# Fitting a nanobody to ribosomal protein L36

A surface that puts greasy side chains beside charged ones sets a binder two jobs. It has to bury the hydrophobic patch while leaving each nearby charge with either a partner or access to water. This largely helical site on 60S ribosomal protein L36, from the leotiomyceta fungi, poses that problem, with leucines and phenylalanines next to glutamates, lysine and arginines.

Target sequence: MLRGRSSDPFGPDPLTLFLYSLAPYERRVIELLRNSKDKRARKLAKKRLGTFGRAKRKVDELQRVIAESKRAGH

Starting nanobody: QVQLQESGGGLVQAGGSLRLSCTTSGFTSSINMHSWFRQAPGEEREFVGRIFSSDGSTRYADSVKGRFTISRDNAKNTFYLQMNSLKTEDTAVYYCAAFELSLLRVYWGQGTQVTVSS

Predicted structure:
């Protein structure tokens, strides 16, 4: 019985759905963090968000996404 | 457990407007992001837009950009999808979703039908 997979209203896994919901710059921040370019990632976030506080919150949240991605088999 | 309930769907003429609501109940302090998705019959579920809990920033699919707006009322644990200038291709079941990244979970509502007639 394979009906659940092809007709499942939930679609892709939660991480994939989350990544689809990200803006291009947010995906770029994740890519920079994955490559240990933390200063560059923070600089990009600050450029787009305008303040250090907003950039820090965004980067911290996206770092958690990376940690979850590594646990899920990356 | 987090539960989501959509409302506000219905029949509307092309060019019209509707506002969808999504009320979140249960333990919500760890929800990172809320999103709207939609699915037409025989199609894959499609991203519509999202709002981050942390900074309130929004993003929309190109097909709805400029016509749809997401907003949030934290006091009511409700977020909204304001749909303007509706087109027949907007006809779909609309689902709200909430993301809890600490548990790598997404929660779905049951969906609300939107039908746009020409």
């Amino acid at each position: 019985m394979l009906r659940g997979r092809s007709s499942d209203p939930f679609g892709p896994d939660p991480l994939t759905l989350f990544l689809y919901s990200l803006a291009p710059y947010e995906r770029r921040v994740i890519e920079l963090l994955r490559n240990s370019k933390d200063k560059r990632a923070r600089k990009l976030a600050k450029k787009r968000l305008g303040t250090f506080g907003r950039a820090k919150r965004k980067v911290d949240e996206l770092q958690r996404v990376i940690a979850e991605s590594k646990r899920a088999g990356h | 457990q987090v539960q989501l309930q959509e409302s506000g769907g219905g029949l509307v003429q092309a060019g019209g407007s509707l506002r969808l609501s999504c009320t979140t109940s249960g333990f919500t302090s760890s929800i990172n992001m809320h999103s709207w998705f939609r699915q037409a019959p025989g199609e894959e579920r499609e991203f519509v837009g999202r709002i981050f809990s942390s900074d309130g920033s929004t993003r929309y699919a190109d097909s709805v950009k400029g016509r749809f707006t997401i907003s949030r009322d934290n006091a009511k644990n409700t977020f909204y999808l304001q749909m303007n200038s509706l087109k027949t291709e907007d006809t779909a079941v609309y689902y709200c979703a909430a993301f809890e990244l600490s548990l790598l979970r997404v929660y779905w509502g049951q969906g609300t039908q939107v039908t746009v007639s020409s």

All structures and changes in binding described here come from computation, not experiment. Residues are numbered sequentially along each chain, without an antibody numbering scheme. Each candidate adds nanobody mutations to the incumbent, the best design so far, and is compared with it.

## F52M + S57D

In the binder's CDR2, F52 lies against target F18, L22, E26 and K58, while S57 hydrogen-bonds to K58. With methionine and aspartate in their places, predicted binding is improved, and both mutations carry forward.

M52 touches target E61, and D57 forms a salt bridge with K58 despite the nearby negative charge of target E26. The new charge pair may explain the gain, but neither mutation is tested alone.

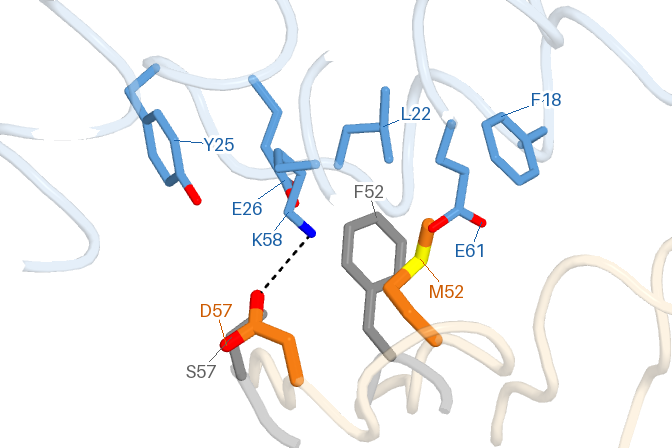
F52M + S57D, with old side chains in gray, new ones in orange, and target residues including F18, E26, K58 and E61 in blue. Only one of the repeated predictions is pictured each time, with dashes for its possible hydrogen bonds; the discussion ignores those that don't recur across predictions.

## R50I + R105N

Binder R50, in CDR2, forms a salt bridge with target E26 and hydrogen-bonds to the S21 backbone. R105, in CDR3, only grazes target P14. The candidate underperforms badly in silico.

No reliable binding pose emerges. Isoleucine can supply neither polar interaction, which makes R50I the likelier cause.

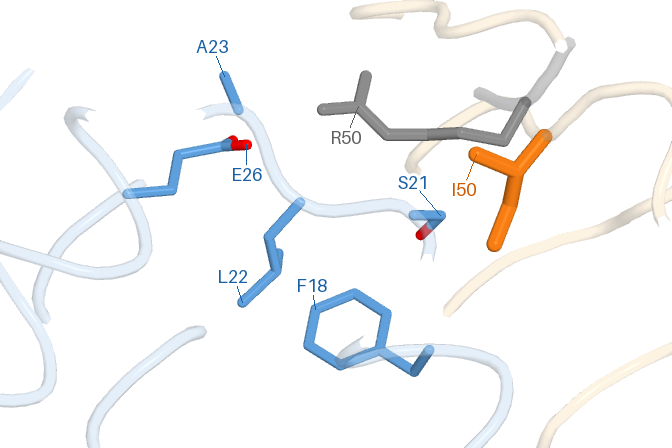
R50I near target S21, L22 and E26.

## M52T + R105S

These mutations shorten binder M52, which touches target E61, and R105, at the fringe of target P14. The result is a large predicted loss.

The complex cannot be modelled with confidence, so contacts offer no explanation. Threonine may simply lack methionine's reach.

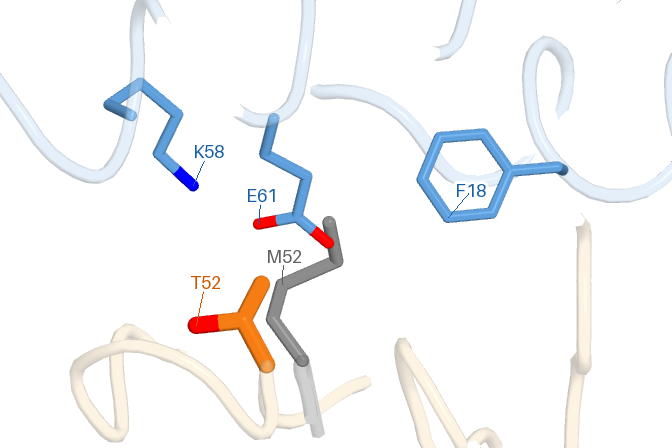
M52T with target F18, K58 and E61.

## L101I

In CDR3, binder L101 sits against the hydrophobic target residues L15, F18 and V65. Predicted affinity is higher with isoleucine, and this candidate becomes the incumbent.

I101 keeps those partners and adds target E68 and S69, while binder R59 gains packing against target S21. Since leucine and isoleucine are isomers, the benefit probably comes from shape: branching nearer the backbone seems to suit this surface.

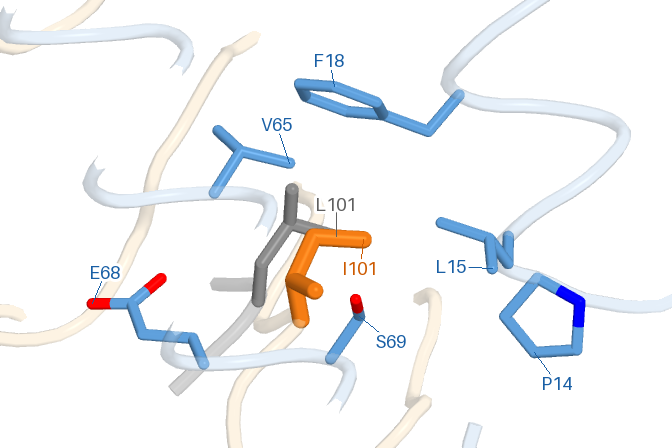
L101I among target L15, F18, V65, E68 and S69.

## R59N + I101A

Binder R59, in CDR2, hydrogen-bonds to the backbone of target Y20, S21 and L22, while I101 covers the patch around target F18. Shrinking both is predicted to be damaging.

N59 retains the bonds to S21 and L22 but loses Y20, and A101 merely brushes target V65 and E68. Binder N32 also loses its contacts with target F18 and E68. Both shorter side chains plausibly leave useful surface unengaged.

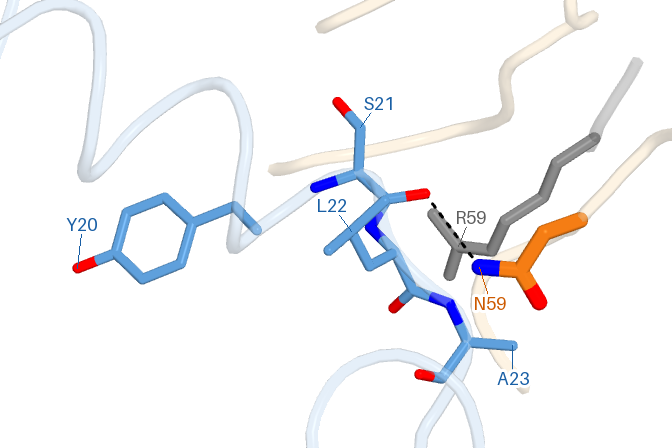
R59N beside target Y20, S21, L22 and A23.

## S35H

Binder S35, in CDR1, makes only glancing contact with target S21. With histidine here, predicted binding is sharply reduced.

H35 gains a hydrogen bond to S21, but binder N32 loses target F18 and E68, and binder R59 loses its bond to target Y20. The larger ring may push its neighbours out of position, costing more than the new bond earns.

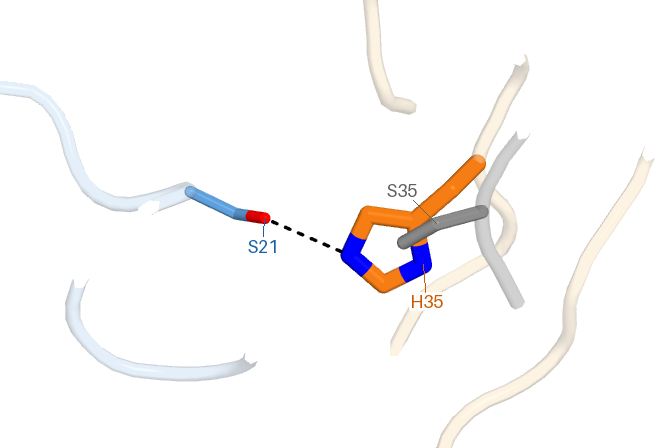
S35H next to target S21.

## D57G + L104Y

Binder D57 pairs with target K58, and L104, in CDR3, rests on target A72 and H74. Substituting glycine and tyrosine gives much lower predicted affinity.

Y104 spreads onto target D13, P14 and L15 and hydrogen-bonds to D13 and H74, whereas G57 has no lasting partner. The missing salt bridge, or a more flexible CDR2, may outweigh whatever tyrosine adds.

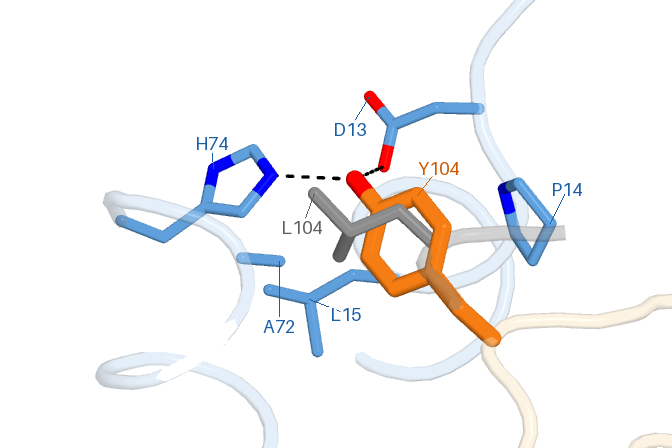
L104Y with target D13, P14, L15, A72 and H74.

## F99T + I101L

In CDR3, binder F99 covers target L17 and F18, and I101 also touches F18. Replacing the ring with threonine while restoring leucine at 101 brings a large predicted loss.

The nanobody finds no convincing placement. Leucine has already proved less favorable in silico, and removing the aromatic ring probably weakens the hydrophobic center further.

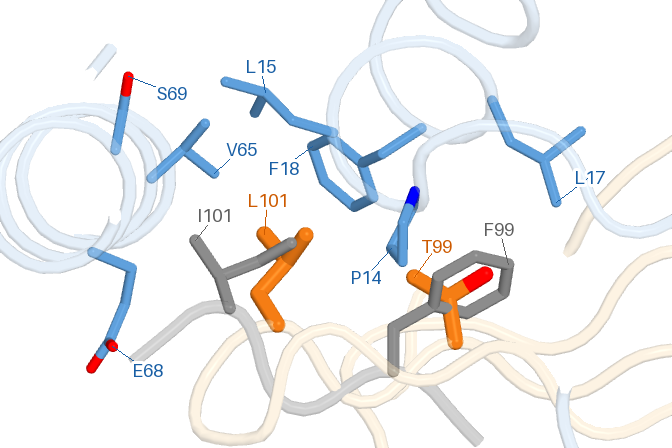
F99T + I101L with target L15, L17, F18 and V65.

## M52N + S54E

Binder M52 and S54 both touch target E61, with the serine also forming a hydrogen bond. This CDR2 pair is predicted to be highly damaging.

There is no trustworthy pose to inspect. Repulsion between the new glutamate and E61 is a reasonable guess, though losing methionine could matter too.

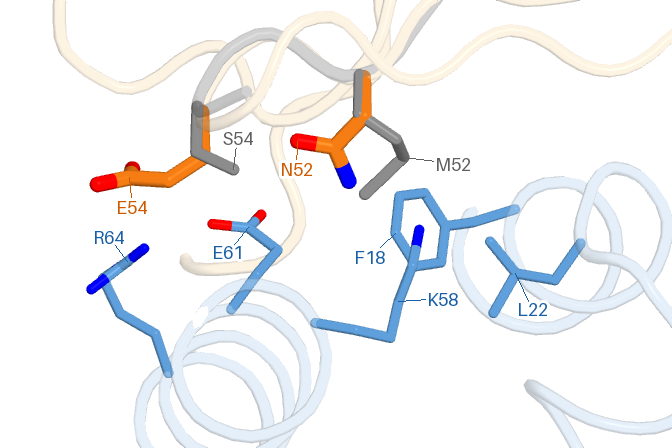
M52N + S54E laid onto the incumbent's pose, near target K58, E61 and R64.

## I101L + V106L

Both positions lie in CDR3, where I101 spans target L15, F18, V65, E68 and S69, and V106 meets target P14. With leucine at each, the candidate underperforms the incumbent by a wide margin in silico.

L106 adds target L17, but L101 leaves L15 and F18 and lies against target R64, V65 and E68. Binder N32 loses contacts as well. The loop may be sliding off the hydrophobic patch, though this pair cannot show which mutation is responsible.

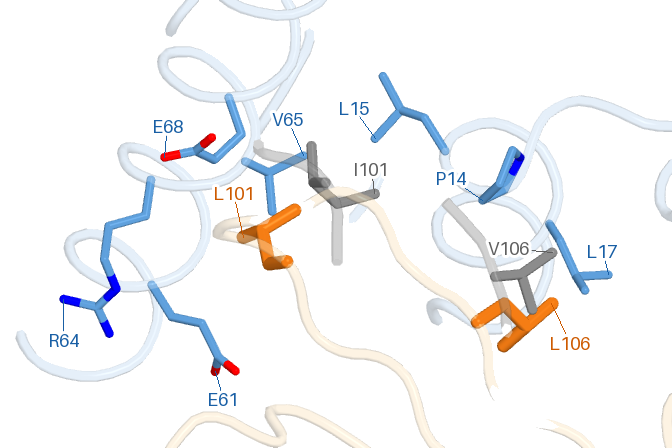
I101L + V106L with target P14, L17, R64, V65 and E68.

## R59K + F99R

Binder R59 bonds to the target backbone from Y20 to L22, and F99 lies over target L17 and F18. Predicted affinity is far lower with lysine and arginine in their respective places.

No dependable complex is predicted. Burying arginine's charge against hydrophobic residues would be costly, and lysine offers fewer hydrogen-bonding options than the arginine it replaces.

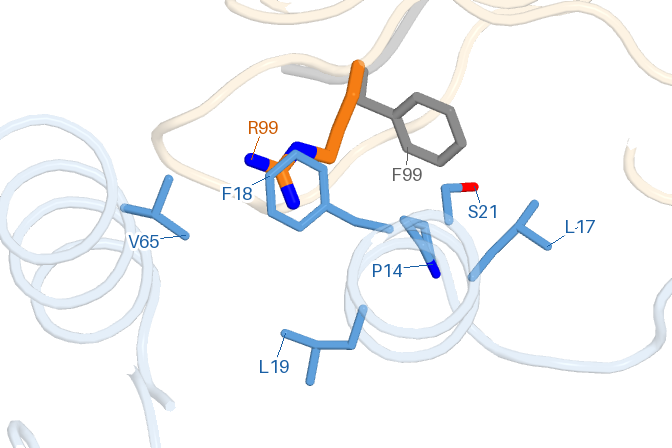
F99R laid onto the incumbent's pose, near target P14, L17 and F18.

## M52F + R59K

Here binder M52, which touches target E61, reverts to phenylalanine, and the backbone-binding R59 becomes lysine. Predicted binding is reduced.

F52 makes broad contact, including target F18, L22 and L62. Of the backbone bonds, K59 keeps only that to target L22, and it sits near the positive charge of target R27. Poorer hydrogen bonding may explain the loss, although phenylalanine could also fit less well despite touching more.

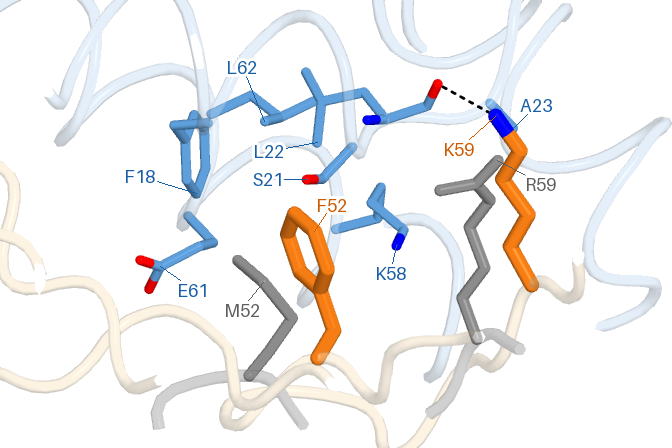
M52F + R59K with target F18, L22, A23, K58 and E61.

## R50S + S54Y

Binder R50 supplies the salt bridge to target E26, and S54 hydrogen-bonds to target E61. Changing them to serine and tyrosine produces a steep predicted loss.

S50 still bonds to the target S21 backbone but has no charge to offer E26. Y54 touches E61 without a hydrogen bond, and binder R59 loses its bonds to target Y20 and S21. The likely cause is a depleted polar network across CDR2.

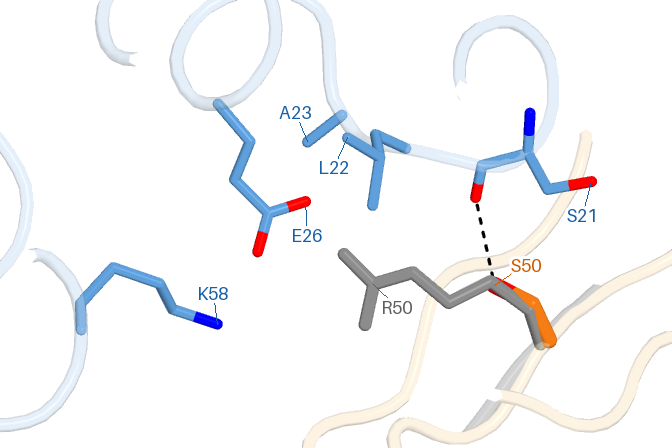
R50S near target S21, E26 and K58.

## S102E + R105S

In CDR3, binder S102 rests against target E68, while R105 scarcely reaches target P14. Making the loop more negative at both positions is predicted to be very damaging.

E102 gains a salt bridge to target R64, and S105 stays peripheral. However, binder N32 loses its bond to E68, and binder M52 and S54 lose packing against target E61. An extra acid near these target glutamates may unsettle the interface.

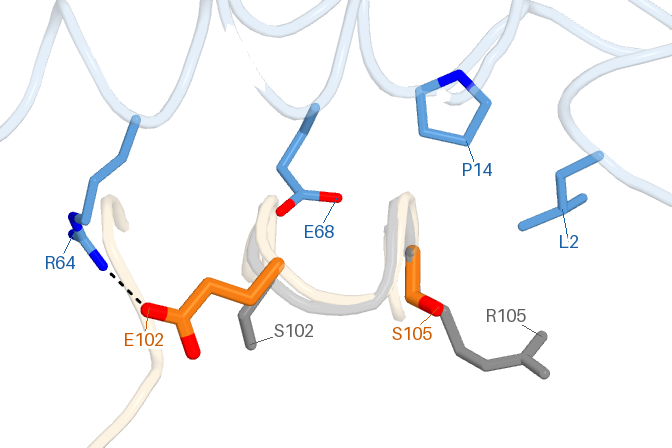
S102E + R105S with target P14, R64 and E68, the old binder laid onto the new pose.

## M33Q + H34Y

In CDR1, binder M33 touches target F18 and S21, while H34 has no consistent target contact. The candidate outperforms the incumbent in silico and replaces it.

Q33 keeps F18, and Y34 still has no steady partner. Nearby, binder M52 moves from target E61 to F18, N32 trades its bond with target E68 for contact with E61, and S54 gains a backbone hydrogen bond with target R57. The benefit may be indirect, through repositioned loops, and cannot be assigned to either mutation alone.

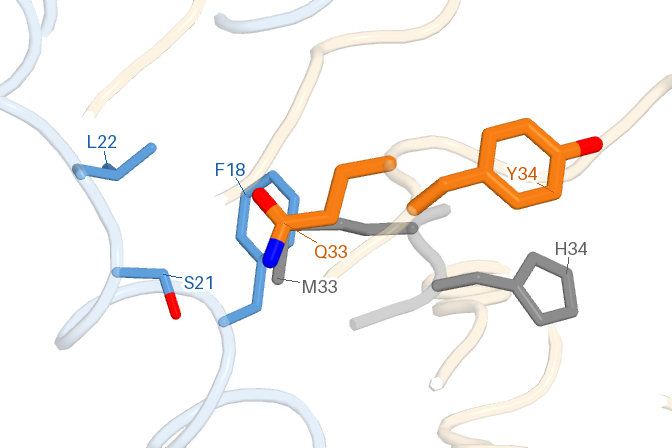
M33Q + H34Y with target F18, S21 and L22.

## V106L

Binder V106 sits against target P14, and leucine lengthens it by a single carbon. Predicted affinity is much lower, so valine stays.

L106 reaches target L17 as well as P14, but binder N32 loses target F18, and binder D55 loses packing against target R54 and K58. The extra bulk may tilt the nanobody. This also suggests that V106L contributes to the predicted loss with I101L + V106L.

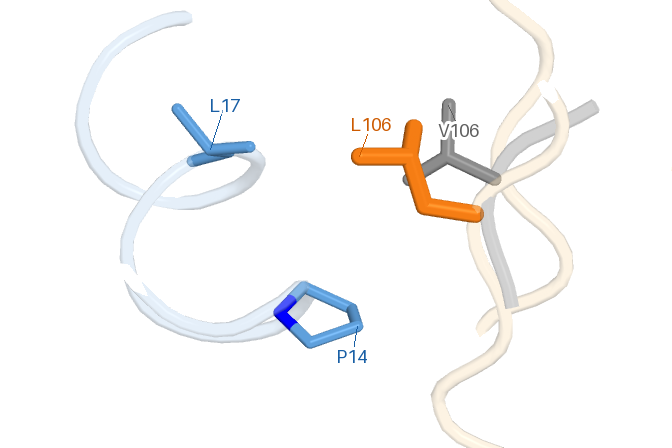
V106L beside target P14 and L17.

## What this target wants

The best design carries M33Q + H34Y + F52M + S57D + L101I. Its predicted binding is greatly improved over the start, with moderate confidence in the modelled interface.

Final sequence: QVQLQESGGGLVQAGGSLRLSCTTSGFTSSINQYSWFRQAPGEEREFVGRIMSSDGDTRYADSVKGRFTISRDNAKNTFYLQMNSLKTEDTAVYYCAAFEISLLRVYWGQGTQVTVSS

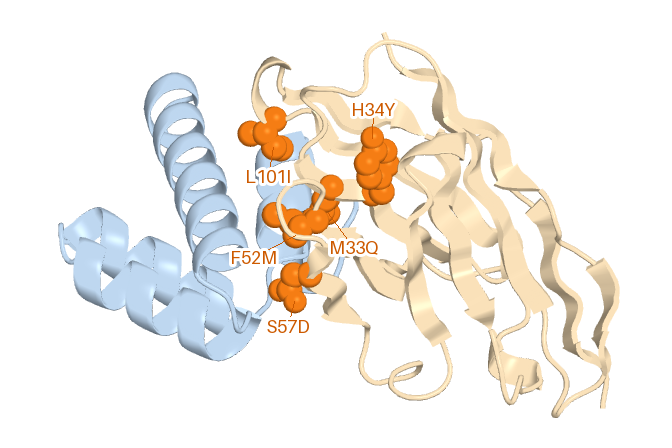
The whole final complex, with the target in pale blue, the binder in pale orange, and side chains that differ from the start as orange spheres.

The predictions favor closely fitted hydrophobic cover for target F10, P14, L15, L17 and F18. On the binder, that means aromatic F99, isoleucine at 101 and compact valine at 106, supported by framework F37 and W108.

For the polar region, they favor binder R50 opposite target E26, aspartates at 55 and 57 around target K58, and R59 along the target backbone near S21. Small serines at binder 35 and 54, flexible M52 and the Q33/Y34 pair complete the preferred set, although most of these preferences rest on paired mutations.

The predictions argue against extra bulk at binder 35 or 106, polar replacements for F99, and giving up the CDR2 salt bridges. Several candidates gain a local contact yet lose predicted affinity, so each new interaction needs weighing against what it displaces elsewhere.